# Changing a nanobody against a Rotaria beta-propeller protein

The target is an RSE1/DDB1/CPSF1 first beta-propeller domain-containing protein from Rotaria, possibly just one domain of it: MAATNYVVTVQRPTQVTALATGYFTSSTELNLIVAKNTHFEIYIIGSEGLKLVKDVCLYGRINVLKCFRLTNMNKDVLFIFTNKYHGMILDCQKTDNDQYEILTKCHGLLKPVASAVTCVGGWTVTT

The starting binder is a 113-residue nanobody: DVQLQASGGGSVQAGGSLRLSCVASQNIVSNAVMGWYRQVPGSQRERVALILRDTPEYAGSVEGRFTISRDNAKNSIYLQMNNLKPEDSAVYYCRAFLSGSYWGQGTQVTVSS

This is the structural model for those sequences.
């Protein structure tokens, strides 16, 4: 059993590589999303400070982190791009137990010359 | 308790520049999320920019015009505001996120047409 929770890479895992804000966990509570190399933390920004909601590990180092809103939606999705040229669009849903679950809506390789993207749940990405 | 002092506000014509400063009473800038908010009368405070270490995040309305930065040795953060517009007129507040949330006193920025 591994004695630590560190990432396999030799990069310093506590470095902050990107920040984003958006209404990712709900339509009403603003989030701060902090990318730390290969994982990201989701906070709710409240009047009393930051409340950590979730810590998510990814394969690859996070270079781009951006919330954006699709037409006809009242909350944001999260775009992530890694040093492995993987792009993904994540959504956040509240479970029956009032926990937050991160769902991958789209993912794929986003290279300048060739891209391949897979989407689920009726989502479509034009490359 | 942490004290935050914001300064650098003033009056400027559209297209001008101002630099805001926020000095913390304790050495927090190296590890705390900090940032700038602004408020016009009758509205809620609006996020302008956040910074964690040297990584910034900007509201869309100011991206490309404003730059947030820090100076760890002076325990300070800054907001360089370029190409100012009348809609940037507001009271600007600095904020620190520690075990709780701390706000500085406001500094008025007024941009005339």
């Amino acid at each position: 059993m591994a004695a630590t929770n560190y990432v396999v890479t030799v990069q310093r895992p506590t470095q902050v590589t990107a920040l984003a804000t958006g209404y990712f966990t709900s339509s009403t509570e603003l989030n701060l999303i902090v990318a730390k190399n290969t994982h990201f933390e989701i906070y709710i920004i409240g009047s009393e400070g930051l409340k950590l909601v979730k810590d998510v590990c990814l394969y690859g180092r996070i270079n781009v982190l951006k919330c954006f809103r699709l037409t006809n939606m009242n909350k944001d999705v999260l775009f992530i791009f890694t040093n492995k040229y993987h792009g993904m669009i994540l959504d956040c849903q509240k479970t029956d137990n009032d926990q937050y679950e991160i769902l991958t809506k789209c993912h794929g390789l986003l290279k300048p010359v060739a891209s391949a993207v897979t989407c689920v749940g009726g989502w479509t990405v034009t490359t | 308790d942490v004290q935050l002092q914001a300064s650098g506000g003033g009056s400027v014509q559209a297209g001008g520049s101002l630099r805001l400063s926020c000095v913390a009473s304790q050495n927090i800038v190296s590890n705390a999320v900090m940032g700038w908010y602004r408020q016009v009368p009758g509205s809620q405070r609006e996020r302008v920019a956040l910074i964690l270490r040297d990584t910034p995040e900007y509201a869309g309305s100011v991206e490309g015009r404003f730059t947030i930065s820090r100076d760890n040795a002076k325990n300070s953060i800054y907001l360089q505001m370029n190409n100012l517009k009348p809609e940037d007129s507001a009271v600007y507040y600095c904020r620190a996120f520690l075990s709780g949330s701390y706000w500085g006193q406001g500094t008025q920025v007024t941009v005339s047409s």

Residues are numbered sequentially along each chain, not by an antibody scheme. The site includes target strand residues Thr17 to Thr21, Leu32, Val34, Ile45, Gly46, Gly49 and Leu50, plus loop residues Val16 and Glu48. Every statement about binding rests on a predicted score for a modelled interface, so neither structures nor outcomes are measured.

Each variant is built on, and compared with, the best design so far. Changed residues are always the binder's.

## Variant 1

Q: In CDR2, Leu52 contacts target Val16, Leu19 and Val34, Thr55 hydrogen-bonds to Val16's backbone, Pro56 grazes Leu19, and Glu57 hydrogen-bonds to Thr21. What does L52W/T55S/P56V/E57Q do?

A: It is expected to reduce affinity sharply. No reliable complex emerges, and the effects of the four changes cannot be separated.

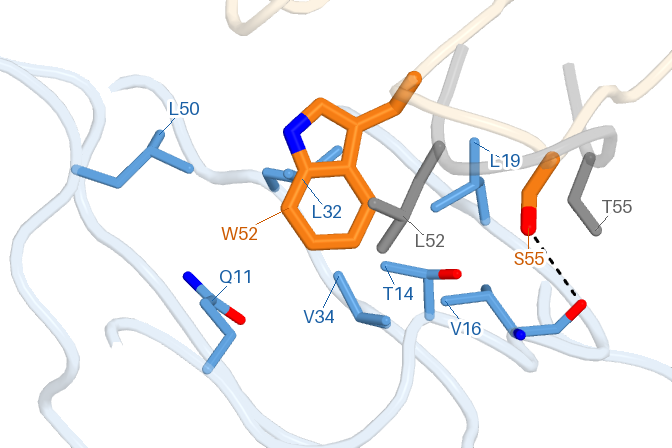
L52W and T55S near target Val16, Leu19 and Val34, with old side chains gray, new ones orange and target residues blue. Only one of the repeated predictions is pictured each time, with dashes for its possible hydrogen bonds; some don't hold up in repeat predictions, and the text doesn't count them.

## Variant 2

Q: Besides its hydrogen bond, Thr55 rests against target Val16, Ala18 and Leu19. How does T55D fare?

A: It ranks far lower, with no dependable placement. Burying a charge against this nonpolar patch is probably costly.

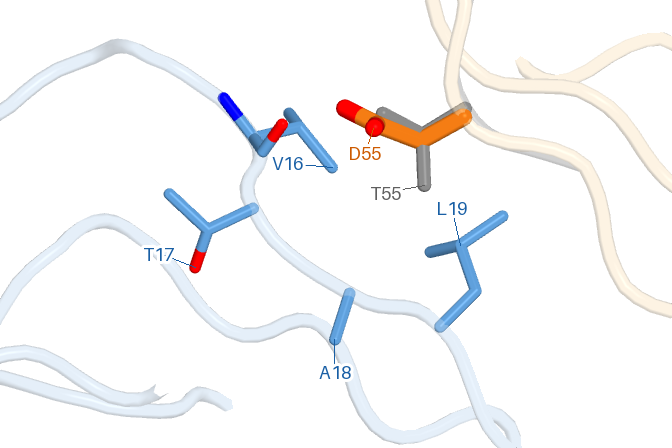
T55D laid onto the earlier pose, beside target Val16, Ala18 and Leu19.

## Variant 3

Q: Glu57 lies along target Leu19, Ala20 and Thr21, hydrogen-bonding to the last. What follows from E57V?

A: Predicted affinity is much lower, and the binding geometry is uncertain. Valine cannot make the side-chain hydrogen bond, a plausible cause.

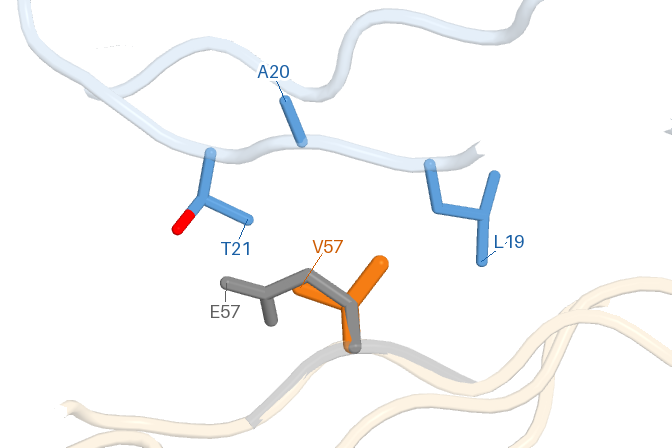
E57V laid onto the earlier pose, beside target Leu19, Ala20 and Thr21.

## Variant 4

Q: Leu52, Thr55 and, faintly, Pro56 meet target Leu19, while CDR3's Phe97 covers target Ile45, Gly49 and Leu50. What about L52I/T55I/P56E/F97N?

A: The model finds it far less likely to bind and cannot place it reliably. Losing the aromatic ring may contribute, but no change is isolated.

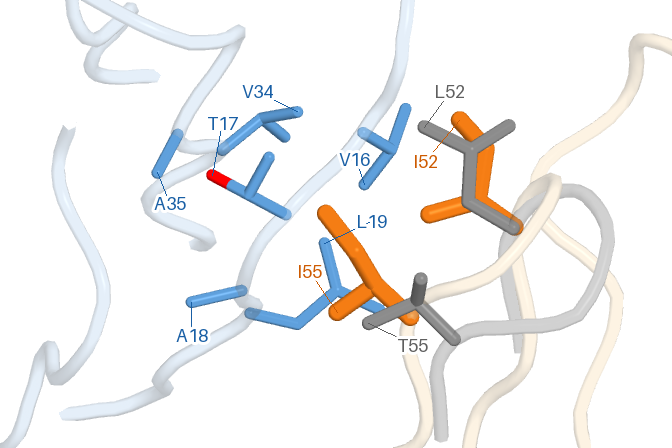
T55I and L52I laid onto the earlier pose, near target Val16, Leu19 and Val34.

## Variant 5

Q: The binder's Leu50, in CDR2, only brushes target Leu19, Thr21, Leu32 and Ile45. What does L50G do?

A: It is predicted to weaken binding greatly, leaving no trustworthy pose. Such light contacts hardly explain this; leucine may fill space that supports its neighbours.

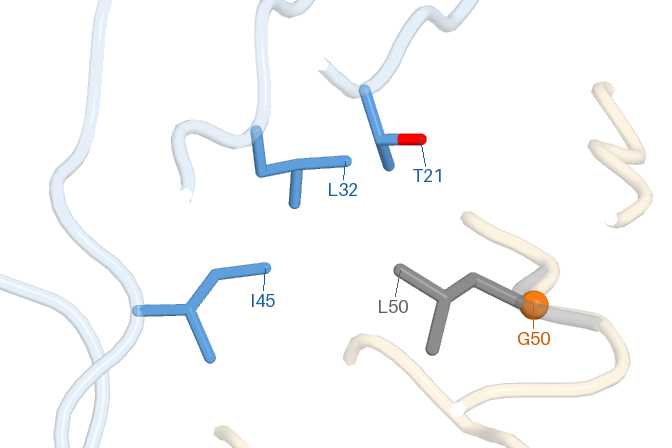
L50G laid onto the earlier pose, near target Thr21, Leu32 and Ile45.

## Variant 6

Q: Arg53 skims target Val16, Glu57 bonds to Thr21, Phe97 covers Ile45, and Ser101 shares a backbone hydrogen bond with Glu48. How does R53G/E57K/F97W/S101D compare?

A: It ranks much lower, without a credible complex. Reversing the charge at 57 and placing an acid near target Glu48 are both possible causes.

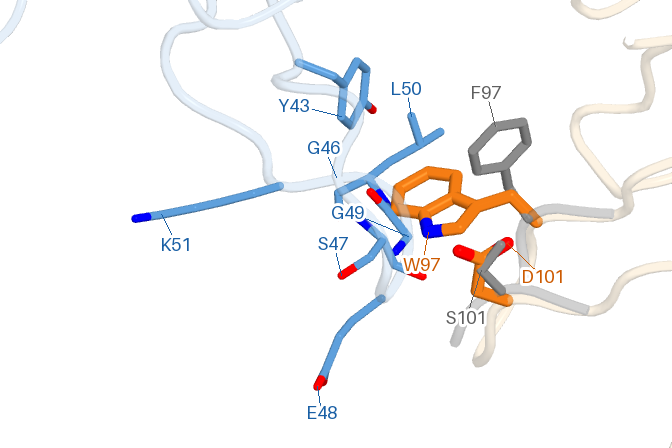
F97W and S101D laid onto the earlier pose, near target Glu48, Gly49 and Leu50.

## Variant 7

Q: Glu57 reaches the target's Thr21 with its carboxylate. What happens with E57S?

A: Predicted affinity is far lower, and the pose is unresolved. Serine can hydrogen-bond but is short and neutral, so polarity alone seems insufficient.

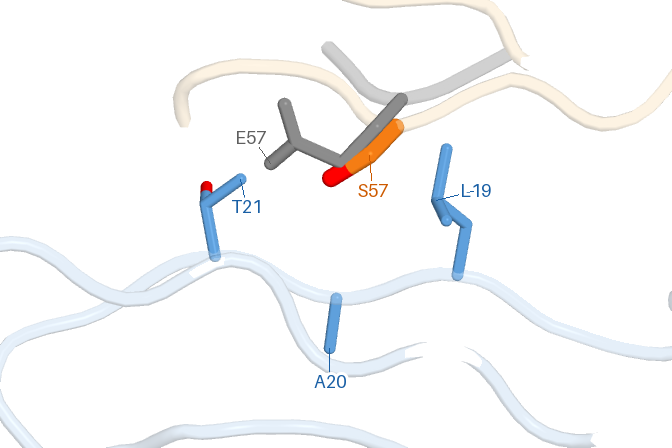
E57S beside target Leu19, Ala20 and Thr21.

## Variant 8

Q: Glu57 bonds to target Thr21, Arg95 bonds to Gly46's backbone, Phe97 covers Ile45, and Ser99 has no lasting contact. What does E57D/R95E/F97L/S99D do?

A: A large reduction in affinity is expected, and no convincing arrangement appears. Among other possibilities, the added CDR3 acids may repel target Glu48.

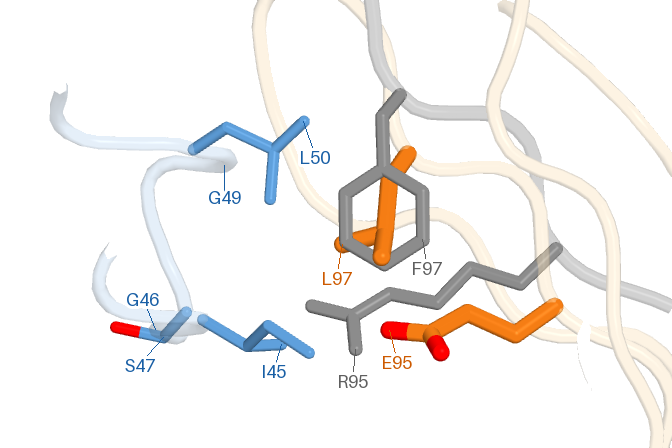
F97L and R95E near target Ile45, Gly46 and Leu50.

## Variant 9

Q: The binder's Leu50 brushes target Leu32, while Glu57, Phe97 and Ser101 engage target Thr21, Ile45 and Glu48 respectively. Where does L50I/E57F/F97L/S101E rank?

A: Far lower, with no reliable placement. Losing the carboxylate at 57 could be enough, judging by variants 3 and 7.

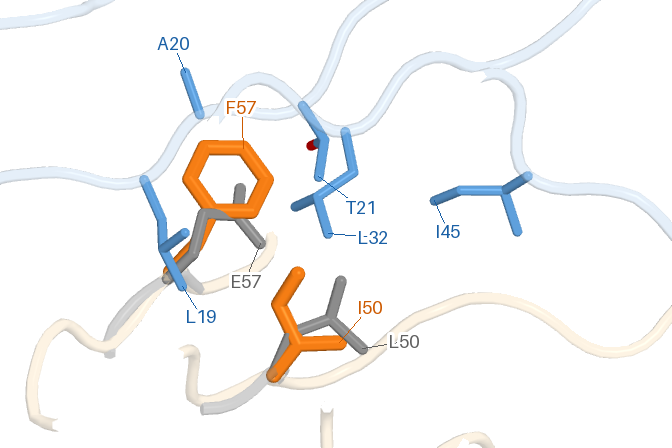
E57F and L50I laid onto the earlier pose, near target Leu19, Thr21 and Leu32.

## Variant 10

Q: In CDR3, Arg95 bonds to target Gly46, Phe97 and, lightly, Gly100 meet Gly49, and Ser101 pairs with Glu48. What about R95K/F97H/G100S/S101T?

A: By the model, it is much less likely to bind. No firm pose results, so these fairly conservative changes may together upset the loop's fit.

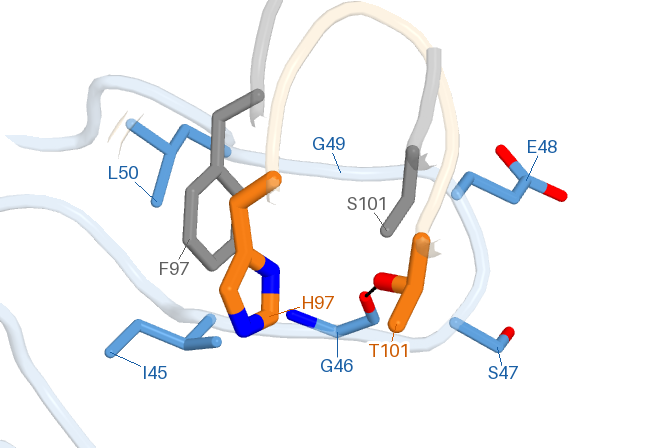
F97H and S101T near target Ile45, Glu48 and Leu50.

## Variant 11

Q: Ile51 in CDR2 makes only glancing contact with target Leu19. What follows from I51A?

A: Binding is predicted to weaken greatly, with no dependable complex. The contact does not explain this; isoleucine may brace the nanobody's own fold.

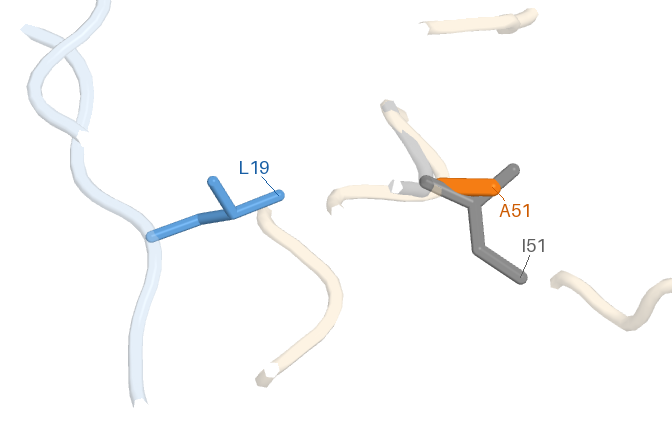
I51A laid onto the earlier pose, near target Leu19.

## Variant 12

Q: Leu52 sits against target Val16, Leu19 and Val34, Pro56 grazes Leu19, and Gly100 and Ser101 adjoin Glu48. How does L52I/P56Y/G100Y/S101A fare?

A: It ranks far lower and cannot be placed with confidence. The bulky tyrosines might crowd the interface, though neither is tested alone.

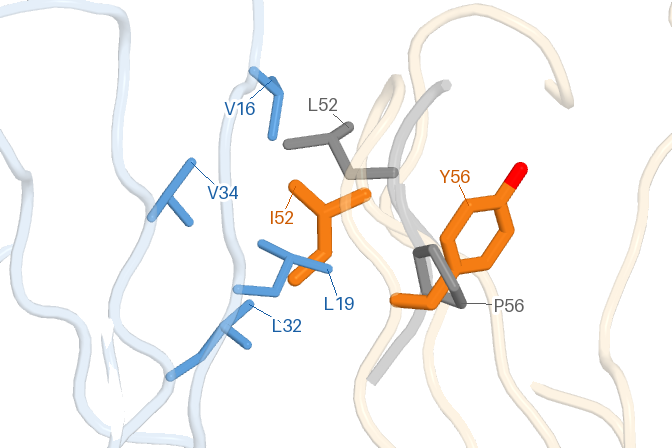
L52I and P56Y laid onto the earlier pose, near target Val16, Leu19 and Val34.

## Variant 13

Q: Thr55 hydrogen-bonds to the backbone of target Val16 and touches Val16, Ala18 and Leu19. What does T55V do?

A: It is expected to enhance affinity and becomes the best design so far. Val55 loses the hydrogen bond but keeps the other contacts. Swapping a hydroxyl for a methyl preserves the shape and probably suits this nonpolar patch better.

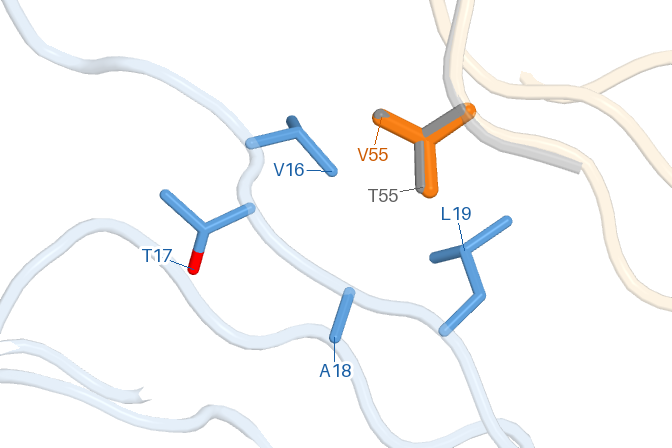
T55V beside target Val16, Ala18 and Leu19.

## Variant 14

Q: The binder's Leu50 brushes target Thr21, Leu32 and Ile45, Val55 covers Val16, Ala18 and Leu19, Glu57 bonds to Thr21, and Ser101 pairs with Glu48. What about L50F/V55A/E57D/S101K?

A: Predicted affinity is much lower. Phe50 presses against target Thr21 and Ile45, Asp57 bonds to Thr21's side chain and backbone, and binder Glu63 gains a salt bridge to target Lys66. However, Ala55 retains only Ala18, and Lys101 trades the Glu48 bond for contact with Ser47. Binder Arg95 and Phe97 also lose target Gly46 and Gly49 respectively. These losses apparently outweigh the gains.

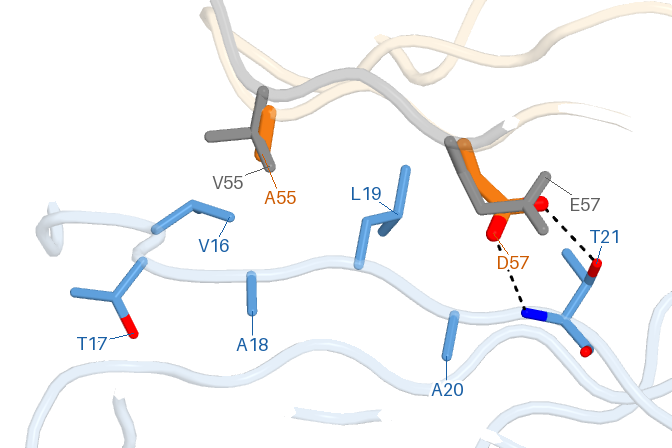
E57D and V55A along target Val16 to Thr21.

## Variant 15

Q: Arg53 now bonds to the backbone of target Thr14, Arg95 and Ser101 to those of Gly46 and Glu48, and Ser99 skims Glu48. How does R53T/R95K/S99R/S101I compare?

A: It is far less likely to bind, by the model, and lacks a reliable pose. Disturbed hydrogen bonding is plausible, but no single change can be blamed.

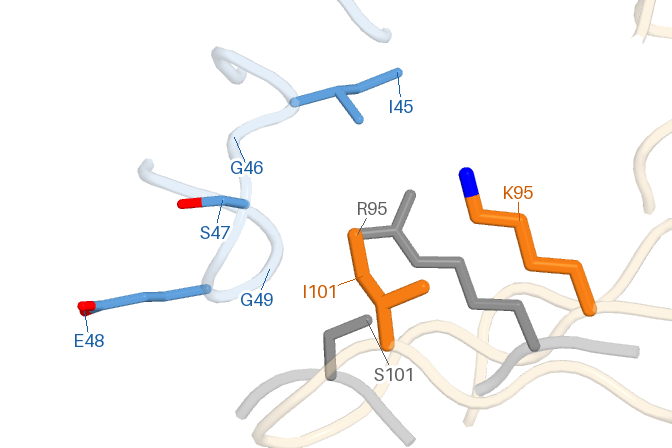
S101I and R95K near target Gly46, Ser47 and Glu48.

## Variant 16

Q: Ala32 in CDR1 has no lasting contact, Arg53 bonds to target Thr14, Pro56 grazes Leu19, and Gly100 skims Glu48 and Gly49. What does A32N/R53E/P56G/G100R do?

A: It is predicted to strengthen binding, and all four changes join T55V in the best design so far. Glu53 lies against target Val16 and hydrogen-bonds to its backbone. Asn32 makes no steady contact, while Gly56 and Arg100 remain marginal. The new bond may help, but the gain belongs to the set.

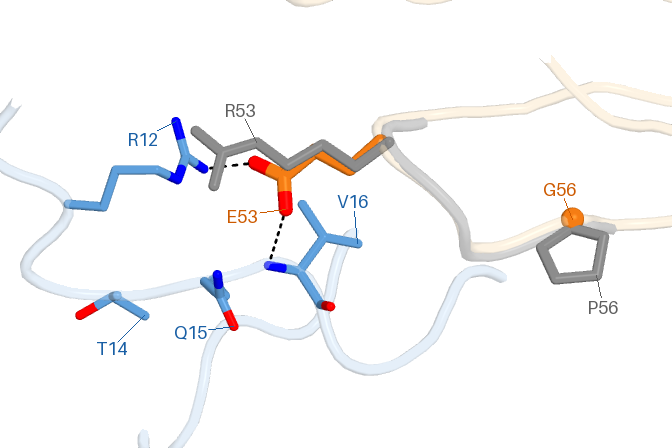
R53E and P56G near target Thr14, Gln15 and Val16.

## Variant 17

Q: Glu53 touches target Val16 and bonds to its backbone. What happens with E53D?

A: Predicted affinity is about unchanged, and Glu53 stays. Asp53 makes the same contacts, suggesting that either acid can reach.

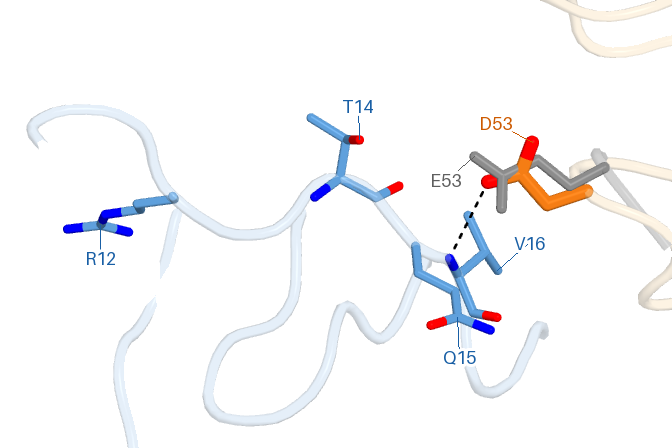
E53D near target Thr14, Gln15 and Val16.

## Variant 18

Q: The binder's Leu50 now rests against target Leu32. How does L50V fare?

A: It ranks much lower. Val50 only grazes target Leu19 and Leu32. As with glycine, a shorter side chain probably leaves this space underfilled.

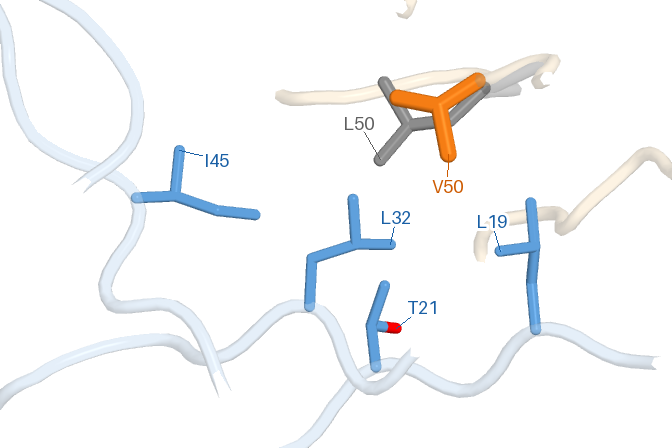
L50V near target Leu19, Leu32 and Ile45.

## Variant 19

Q: Phe97 spans target Ile45, Gly49 and Leu50. What follows from F97S?

A: It is expected to reduce affinity greatly. Ser97 keeps only target Leu50, and binder Ser101 loses its backbone bond to Glu48. The ring likely both covers nonpolar surface and steadies CDR3.

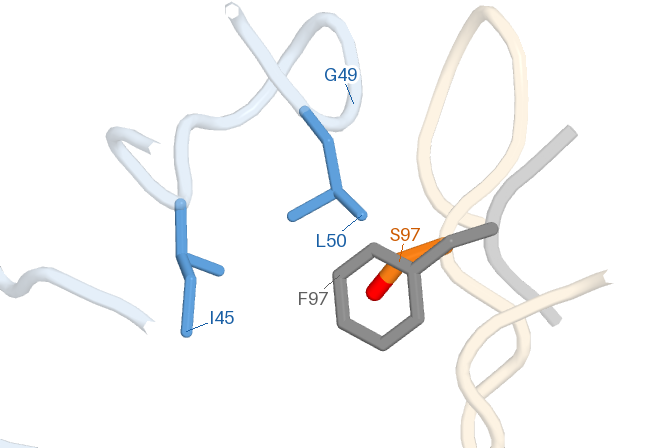
F97S beside target Ile45, Gly49 and Leu50.

## What this target wants

The best design overall is variant 16, carrying A32N/R53E/T55V/P56G/G100R. It ranks higher than the start and has a confidently predicted interface: DVQLQASGGGSVQAGGSLRLSCVASQNIVSNNVMGWYRQVPGSQRERVALILEDVGEYAGSVEGRFTISRDNAKNSIYLQMNNLKPEDSAVYYCRAFLSRSYWGQGTQVTVSS

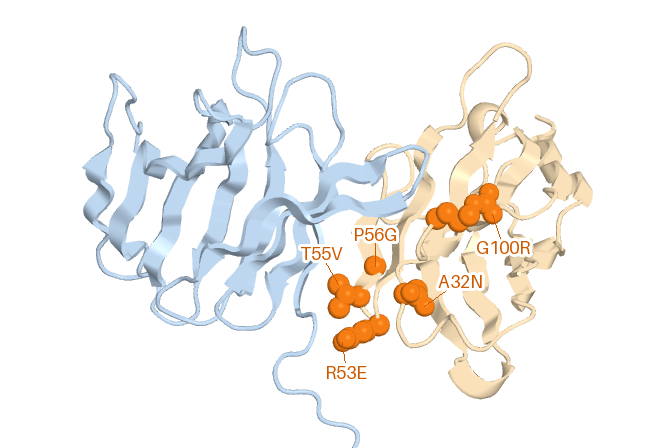
The final complex, with the target pale blue, the binder pale orange and side chains differing from the start as orange spheres.

The predictions favor nonpolar side chains over the target's nonpolar patches. Binder Val55 and Leu52 cover the region around target Val16 and Leu19, binder Leu50 and Val33 meet target Leu32, and Phe97 spans target Ile45, Gly49 and Leu50. Of these, only positions 50, 55 and 97 are changed alone.

For polar contacts, they favor Glu57 at target Thr21 and accept either acid at 53 beside Val16's backbone. The best design also retains hydrogen bonds from framework Arg47 to target Thr21, Arg95 to Gly46, and Ser101 to Glu48, though their individual value is untested.

The predictions weigh against aspartate at 55, valine or serine at 57, and shrinking binder Leu50, Ile51 or Phe97, even where direct contact looks slight.